A nanobody against a KTSC domain-containing protein, change by change

The target is a KTSC domain-containing protein, and the binder is a nanobody of 124 residues, numbered here sequentially along the chain.

Target sequence: MGTVLTVTFCKYNTSTRYLKIFYNNGLAELYHPVPEFIYNNLLRSHDKAAFVQKYLEYDLHFNKVSLRP

Starting nanobody: QVQLQESGGGLVQTGGSLRLSCKASGRTSNIPFTAWSRQAPGKQREFVASISWSGSRTYYSGSVKGRFTVSRDNAKETVYLQMNDLKPEDSAVYYCAAFVLEYIGGYRDVDEYWGRGTQVTVSS

The predicted pose of the binder on its target:
Amino acid sequence: MGTVLTVTFCKYNTSTRYLKIFYNNGLAELYHPVPEFIYNNLLRSHDKAAFVQKYLEYDLHFNKVSLRP
Amino acid sequence: QVQLQESGGGLVQTGGSLRLSCKASGRTSNIPFTAWSRQAPGKQREFVASISWSGSRTYYSGSVKGRFTVSRDNAKETVYLQMNDLKPEDSAVYYCAAFVLEYIGGYRDVDEYWGRGTQVTVSS
């Protein structure tokens, strides 16, 4: 059992639609090309880590690039 | 470093077609995807389409889906944007962008490279 994974902040670029997600464990992920309405829904969610897993990874399958070793 | 050169822009009538090219040169390894964006006067630059390195995954903005097709030829290090059924609202400078994976100080990050753009003008 580890620390609950939470999003500490995110950065979004509307012109390229890439979305960087930063987690409390120091990891970061980039998703592309996330439409702006999906980013807005992420901002409104109460559990952003769960949102990322369900909608960015499982349901919509955006390209993911890990930004930390 | 990666250099990007767009070409294929011009003047076309409503309903016409154009094919844009984006040729990459320099250190072109580790480019997981390439994107097209466009900017009309007085507007923010907006996403148009993107394609993965393998060509197997493509994405389109809602405004161009069904009319534009992105493709690539890795042997020529070139990405194409086929634009069909063009409308006056498609008029813009079209830019290509490459996202390059780099290792900096022992961690991995993404550098973003842009071309100079090519003008597309659609007349009524």

Everything that follows, structures and outcomes alike, is computed rather than measured: a model predicts how well each design binds, and no experiment has tested any of them.

Trial 1 makes two changes to the starting design, F33Y+F99Q. Placed together in the working design, they are predicted to leave binding about where it was. Position 33 lies in CDR1 and position 99 in CDR3, two of the three loops that usually do a nanobody's binding. Both changes trade an aromatic phenylalanine for something more polar. The model gives no trustworthy placement for either residue, before or after, so the contacts cannot explain the result. The working design stays as it was.

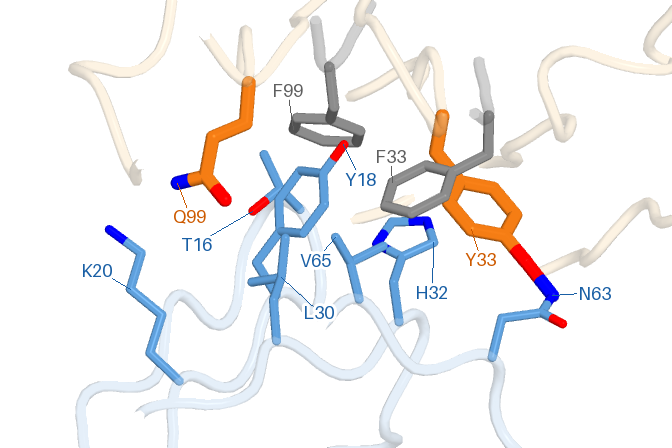
F33Y+F99Q beside target residues Thr16, Tyr18, Lys20, Leu30, His32, Asn63 and Val65, with the old side chains gray, the new ones orange and the target blue. These views use one predicted model apiece and draw its polar contacts as dashes; the text goes by what most predictions agree on, which may be fewer bonds.

Trial 2 tries S50I, in CDR2. If the binder acquires this change, the complex with the target is expected to be less stable. Isoleucine is bulkier and greasier than serine, but neither residue has a dependable modelled position, so the reason stays open. Ser50 is kept.

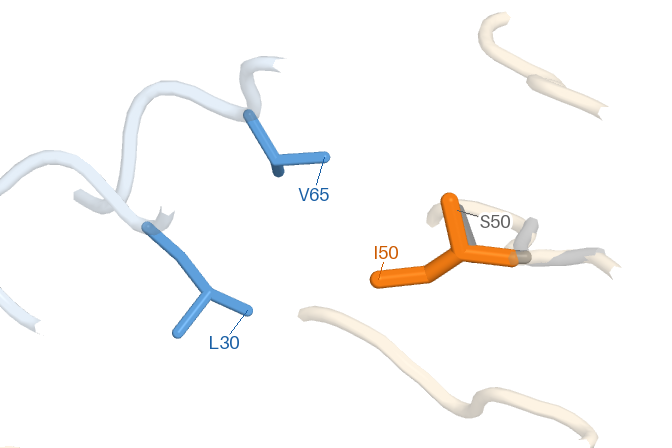
S50I near target residues Leu30 and Val65, with the old binder laid onto the new pose.

Trial 3 pairs two CDR3 changes, F99L+Y107K. Predicted binding goes up, and both changes are carried forward. Before, neither position has a reliable contact. Now Leu99 nestles against the target's Tyr18 and Leu30, while Lys107 lies against the target's Pro69. A plausible reading is that leucine's greasy side chain suits the nonpolar surface of Leu30 and the ring of Tyr18. Because the changes arrive together, neither can claim the gain.

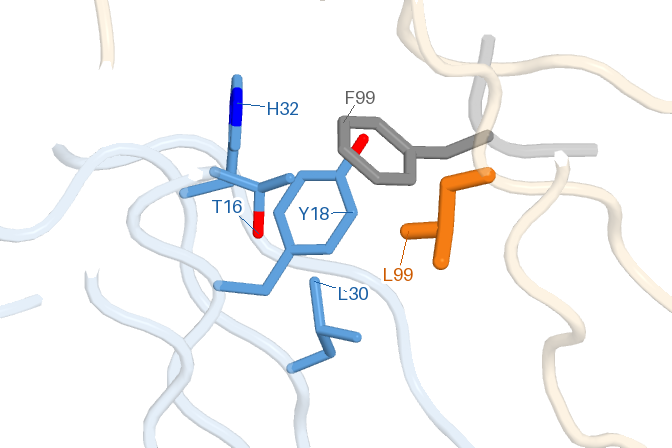
F99L beside target residues Thr16, Tyr18, Leu30 and His32.

Trial 4 places D109W in CDR3 of the working design, and the predicted shift in binding is strongly unfavorable. Asp109 forms a salt bridge, a pairing of opposite charges, with the target's Lys20. Trp109 has no settled contact in the model. The likely reason is simple: tryptophan carries no negative charge to offer the lysine. Asp109 stays.

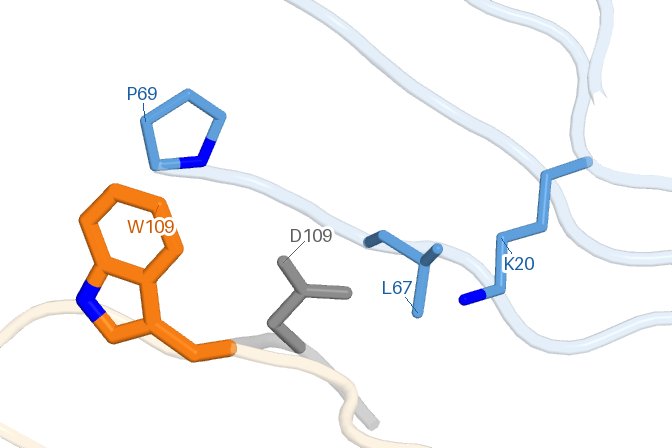
D109W beside target residues Lys20, Leu67 and Pro69.

Trial 5 tests the neighboring CDR3 position with R108P. With this change, the complex is predicted to be less stable. The side chain of Arg108 hydrogen-bonds to the backbone of the target's Ser66, and its backbone pairs with the backbone of Arg68. Neither contact is seen with confidence for Pro108. Proline has no side chain that can hydrogen-bond, and its backbone has less capacity to do so, which probably accounts for the loss. The working design keeps Arg108.

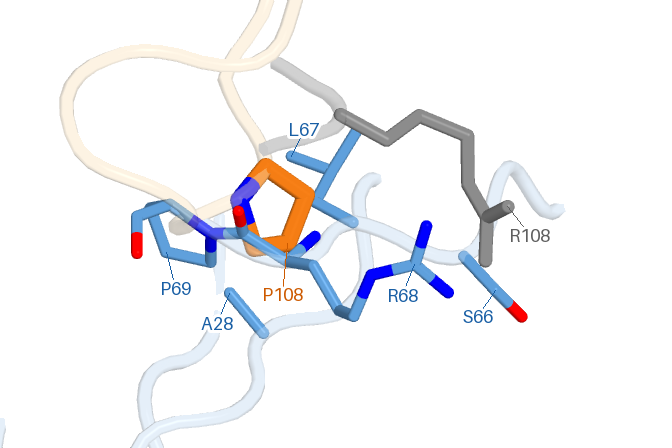
R108P beside target residues Ala28, Ser66, Leu67, Arg68 and Pro69, with the variant laid onto the earlier design's pose.

Trial 6 returns to CDR3 position 99 with L99R. Predicted binding goes down, and by a large margin. Leu99 rests on the target's Tyr18 and Leu30; Arg99 has no firm place there. Arginine is long and charged, so it is probably a poor substitute for leucine against a partly greasy surface. Leu99 remains for now.

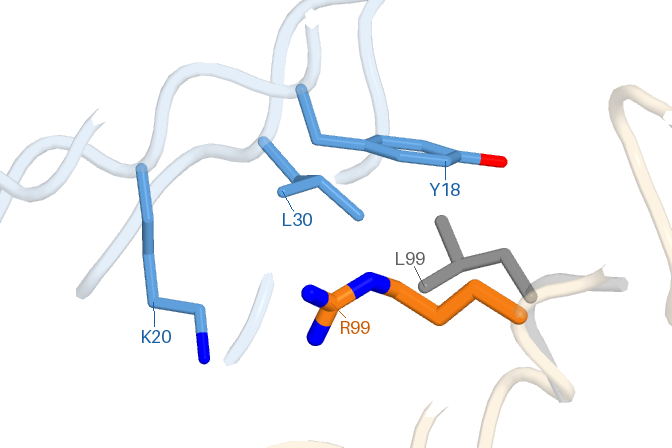
L99R beside target residues Tyr18, Lys20 and Leu30.

Trial 7 puts L101Y, also in CDR3, into the working design, and the model expects weaker binding. Leu101 lies against the target's Val65, one greasy side chain on another. Tyr101 is larger and more polar, and the model does not place it confidently. Its size may be what costs it the contact. The change is dropped.

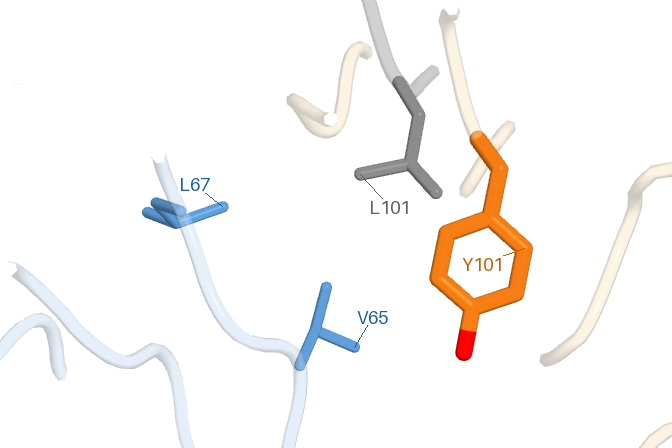
L101Y beside target residues Val65 and Leu67.

Trial 8 combines a CDR2 change with a CDR3 change, R57K+L101W. Should the binder acquire both, the complex is predicted to be far less stable. Arg57 hydrogen-bonds to the target's Asn63, and Leu101 packs against Val65; neither replacement has a dependable contact. Lysine keeps arginine's positive charge, so charge alone does not explain the drop. Nor can the damage be divided between the two changes, although trial 7 shows that another large aromatic at 101 is unfavorable by itself. Both original residues stay.

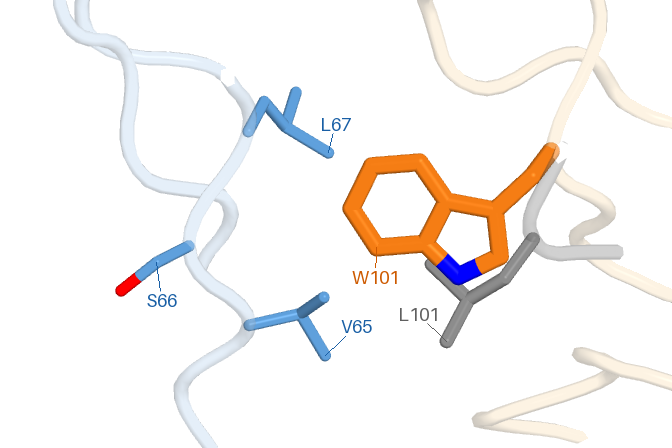
L101W, one of the two changes in this trial, beside target residues Val65, Ser66 and Leu67.

Trial 9 takes another CDR2 and CDR3 pair, Y59Q+G106M. Predicted binding stays about level. Tyr59 packs on the target's Pro33 and Asn63 and hydrogen-bonds to Asn63. Gln59 finds different partners: it hydrogen-bonds to Arg17 and to the backbone of Pro33, and packs on Pro33 and Pro35. Meanwhile Gly106 has a backbone hydrogen bond to Arg68, whereas Met106 only grazes that residue. Ser50 also gains packing on Pro33. Gains and losses may roughly cancel, and the working design is unchanged.

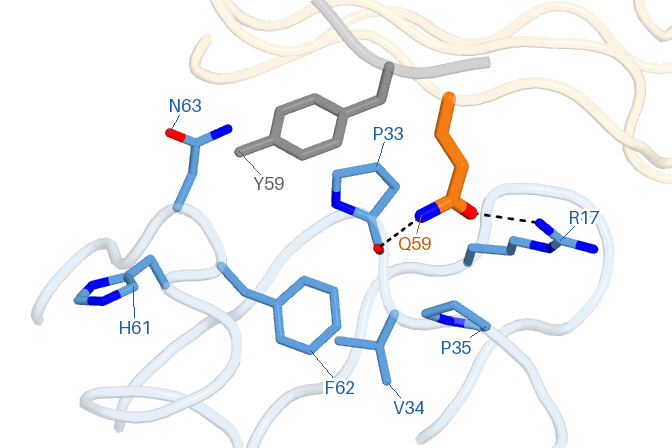
Y59Q beside target residues Arg17, Pro33, Val34, Pro35, His61, Phe62 and Asn63.

Trial 10 revisits CDR3 position 109 with D109Q. In the working design, this change is predicted to shift binding strongly the wrong way. Glutamine is polar, much like aspartate, but uncharged, and the salt bridge to the target's Lys20 is gone from the confident contacts. This suggests that polarity without charge is not enough here. Asp109 stays.

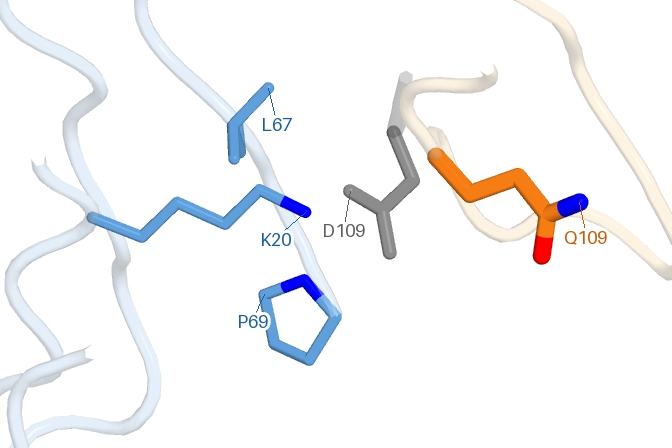
D109Q beside target residues Lys20, Leu67 and Pro69.

Trial 11 makes E112V, further along CDR3. With valine here, the complex is expected to be far less stable. Glu112 hydrogen-bonds to the target's Asn13, and Val112 has no reliable contact. Valine's side chain is greasy and cannot hydrogen-bond, which likely explains at least part of the fall. Glu112 is retained.

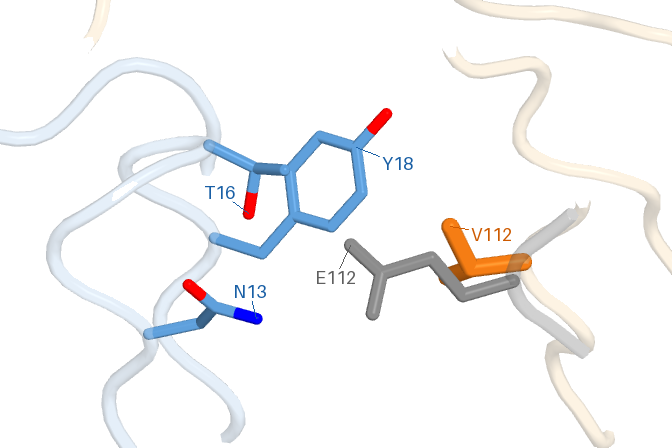
E112V beside target residues Asn13, Thr16 and Tyr18, with the variant laid onto the earlier design's pose.

Trial 12 gives CDR3 position 109 a small residue, D109S. Predicted binding drops sharply. Serine is compact and polar, yet like tryptophan and glutamine it lacks the negative charge that pairs with the target's Lys20, and again no confident contact takes the salt bridge's place. The working design holds on to Asp109.

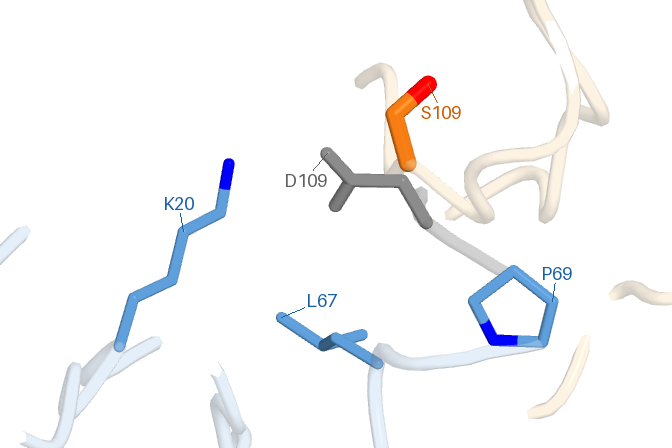
D109S beside target residues Lys20, Leu67 and Pro69.

Trial 13 moves to CDR1 with P32Y. Placed in the working design, it is predicted to shift binding favorably, and it is carried forward. Pro32 makes only slight contact with the target's Val65, while Tyr32 packs on both His32 and Val65. The broad aromatic side chain probably covers more of this patch. There is a cost: Leu101 loses its firm packing on Val65 and now only brushes it.

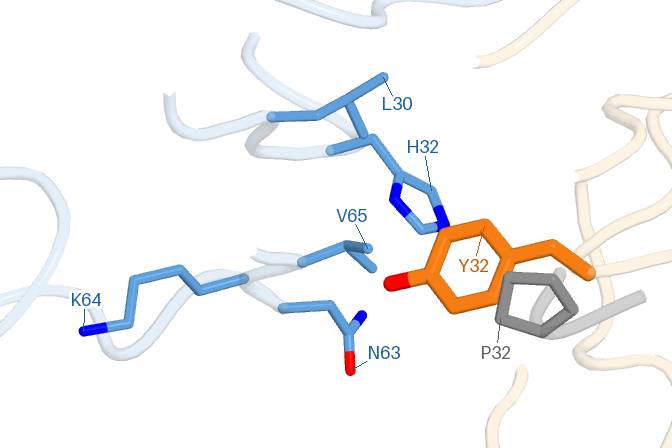
P32Y beside target residues Leu30, His32, Asn63, Lys64 and Val65.

Trial 14 strips CDR3 position 101 back with L101G. Once the binder has this glycine, the complex is predicted to be less stable. Leu101 has only its light touch on the target's Val65 to lose, and Gly101, with no side chain, holds no lasting contact. So small a loss may not be the whole story, and the contacts show nothing more. Leu101 stays.

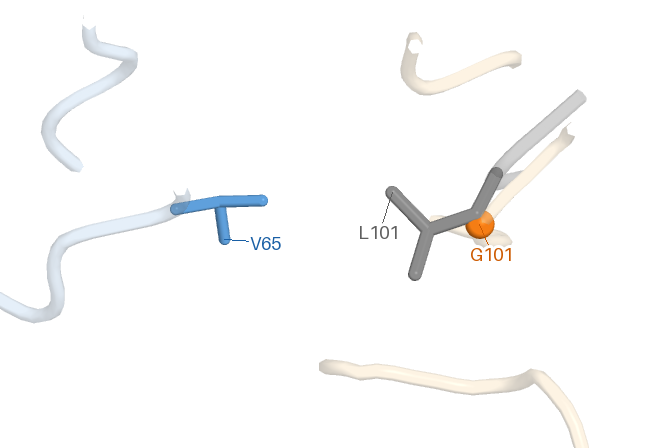
L101G beside target residue Val65.

Trial 15 changes CDR1 and CDR3 together, Y32S+L99M. Predicted binding goes down. Ser32 gives up Tyr32's packing on the target's His32 and Val65, and is probably too small to replace it. Leu99, which now packs on Thr16 and Tyr18, becomes Met99, which packs on Tyr18 and Leu30 and adds a backbone hydrogen bond to Tyr18. Leu101 regains its packing on Val65. The net result is still worse, and the pair does not reveal which change is responsible. Neither is kept.

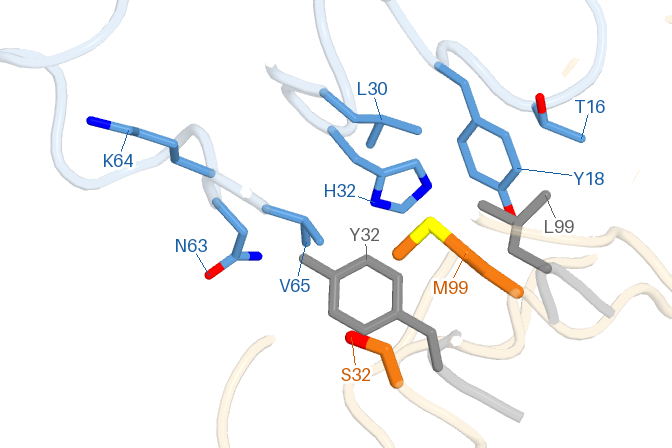
Y32S+L99M beside target residues Thr16, Tyr18, Leu30, His32, Asn63, Lys64 and Val65.

Trial 16 tests L99T in CDR3. With threonine in place, the complex is predicted to be far more stable, and the change is carried forward. Leu99 packs on the target's Thr16 and Tyr18; Thr99 still packs on Tyr18 and also hydrogen-bonds to it. Threonine is small and has a hydroxyl group, so it can plausibly do both jobs, where leucine can only pack. Other contacts shift too. Tyr32 gains a hydrogen bond to His32, and the backbones of framework residues Arg45 and Phe47 gain hydrogen bonds to Thr14, while Glu112 loses one to Thr16.

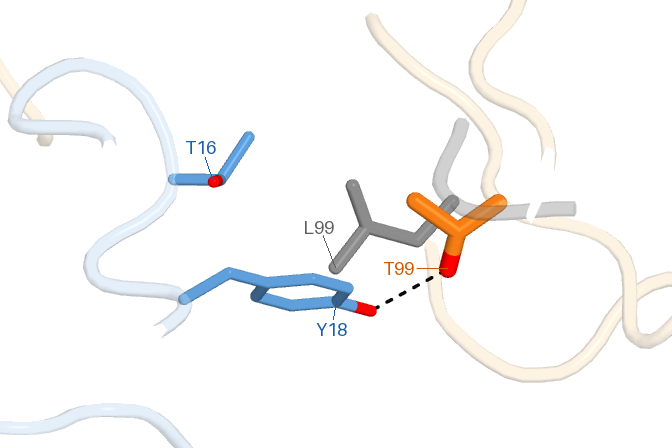
L99T beside target residues Thr16 and Tyr18.

The trials end here, and the working design is the best overall, predicted to bind far better than the start. It differs by three changes, P32Y+F99T+Y107K, and the model is moderately confident of its interface.

Final nanobody: QVQLQESGGGLVQTGGSLRLSCKASGRTSNIYFTAWSRQAPGKQREFVASISWSGSRTYYSGSVKGRFTVSRDNAKETVYLQMNDLKPEDSAVYYCAATVLEYIGGKRDVDEYWGRGTQVTVSS

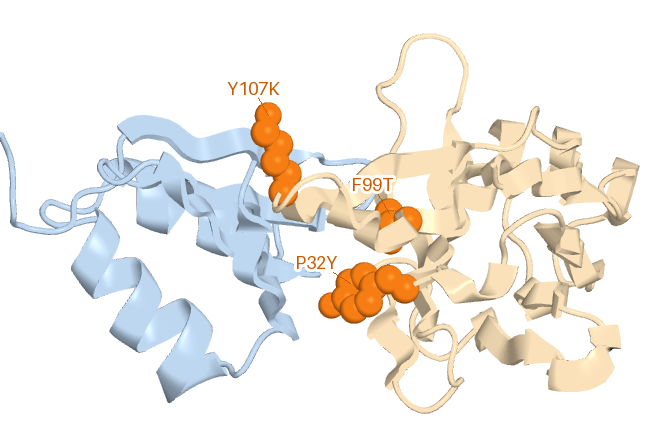
The whole final complex, with the target pale blue, the binder pale orange and the side chains that differ from the start as orange spheres.

What does this target want from a binder? The clearest answer is a negative charge facing Lys20. Asp109 supplies it, and the predictions strongly disfavor all three uncharged replacements, whether large, polar or small. Next comes a small side chain at position 99 that can both pack on Tyr18 and hydrogen-bond to it. Threonine is favored over leucine, and arginine is to be avoided; methionine and glutamine were tried only alongside other changes.

At position 32, tyrosine is favored over proline for covering His32 and Val65, and serine looks doubtful, though it was tested only in a pair. Position 101 favors leucine: tyrosine and glycine each do worse, as does tryptophan combined with R57K, even though leucine's own contact is modest. Glu112 should keep its ability to hydrogen-bond to Asn13, and position 108 should not be proline, since its backbone pairs with Arg68.

Around Asn63, Arg57 and Tyr59 both hydrogen-bond, but the evidence is thinner: lysine at 57 was tried only with L101W, and glutamine at 59 seems tolerable alongside G106M. Lys107 came in with a helpful pair, so its own worth is unknown. Isoleucine at 50 is best avoided, for reasons the contacts do not show.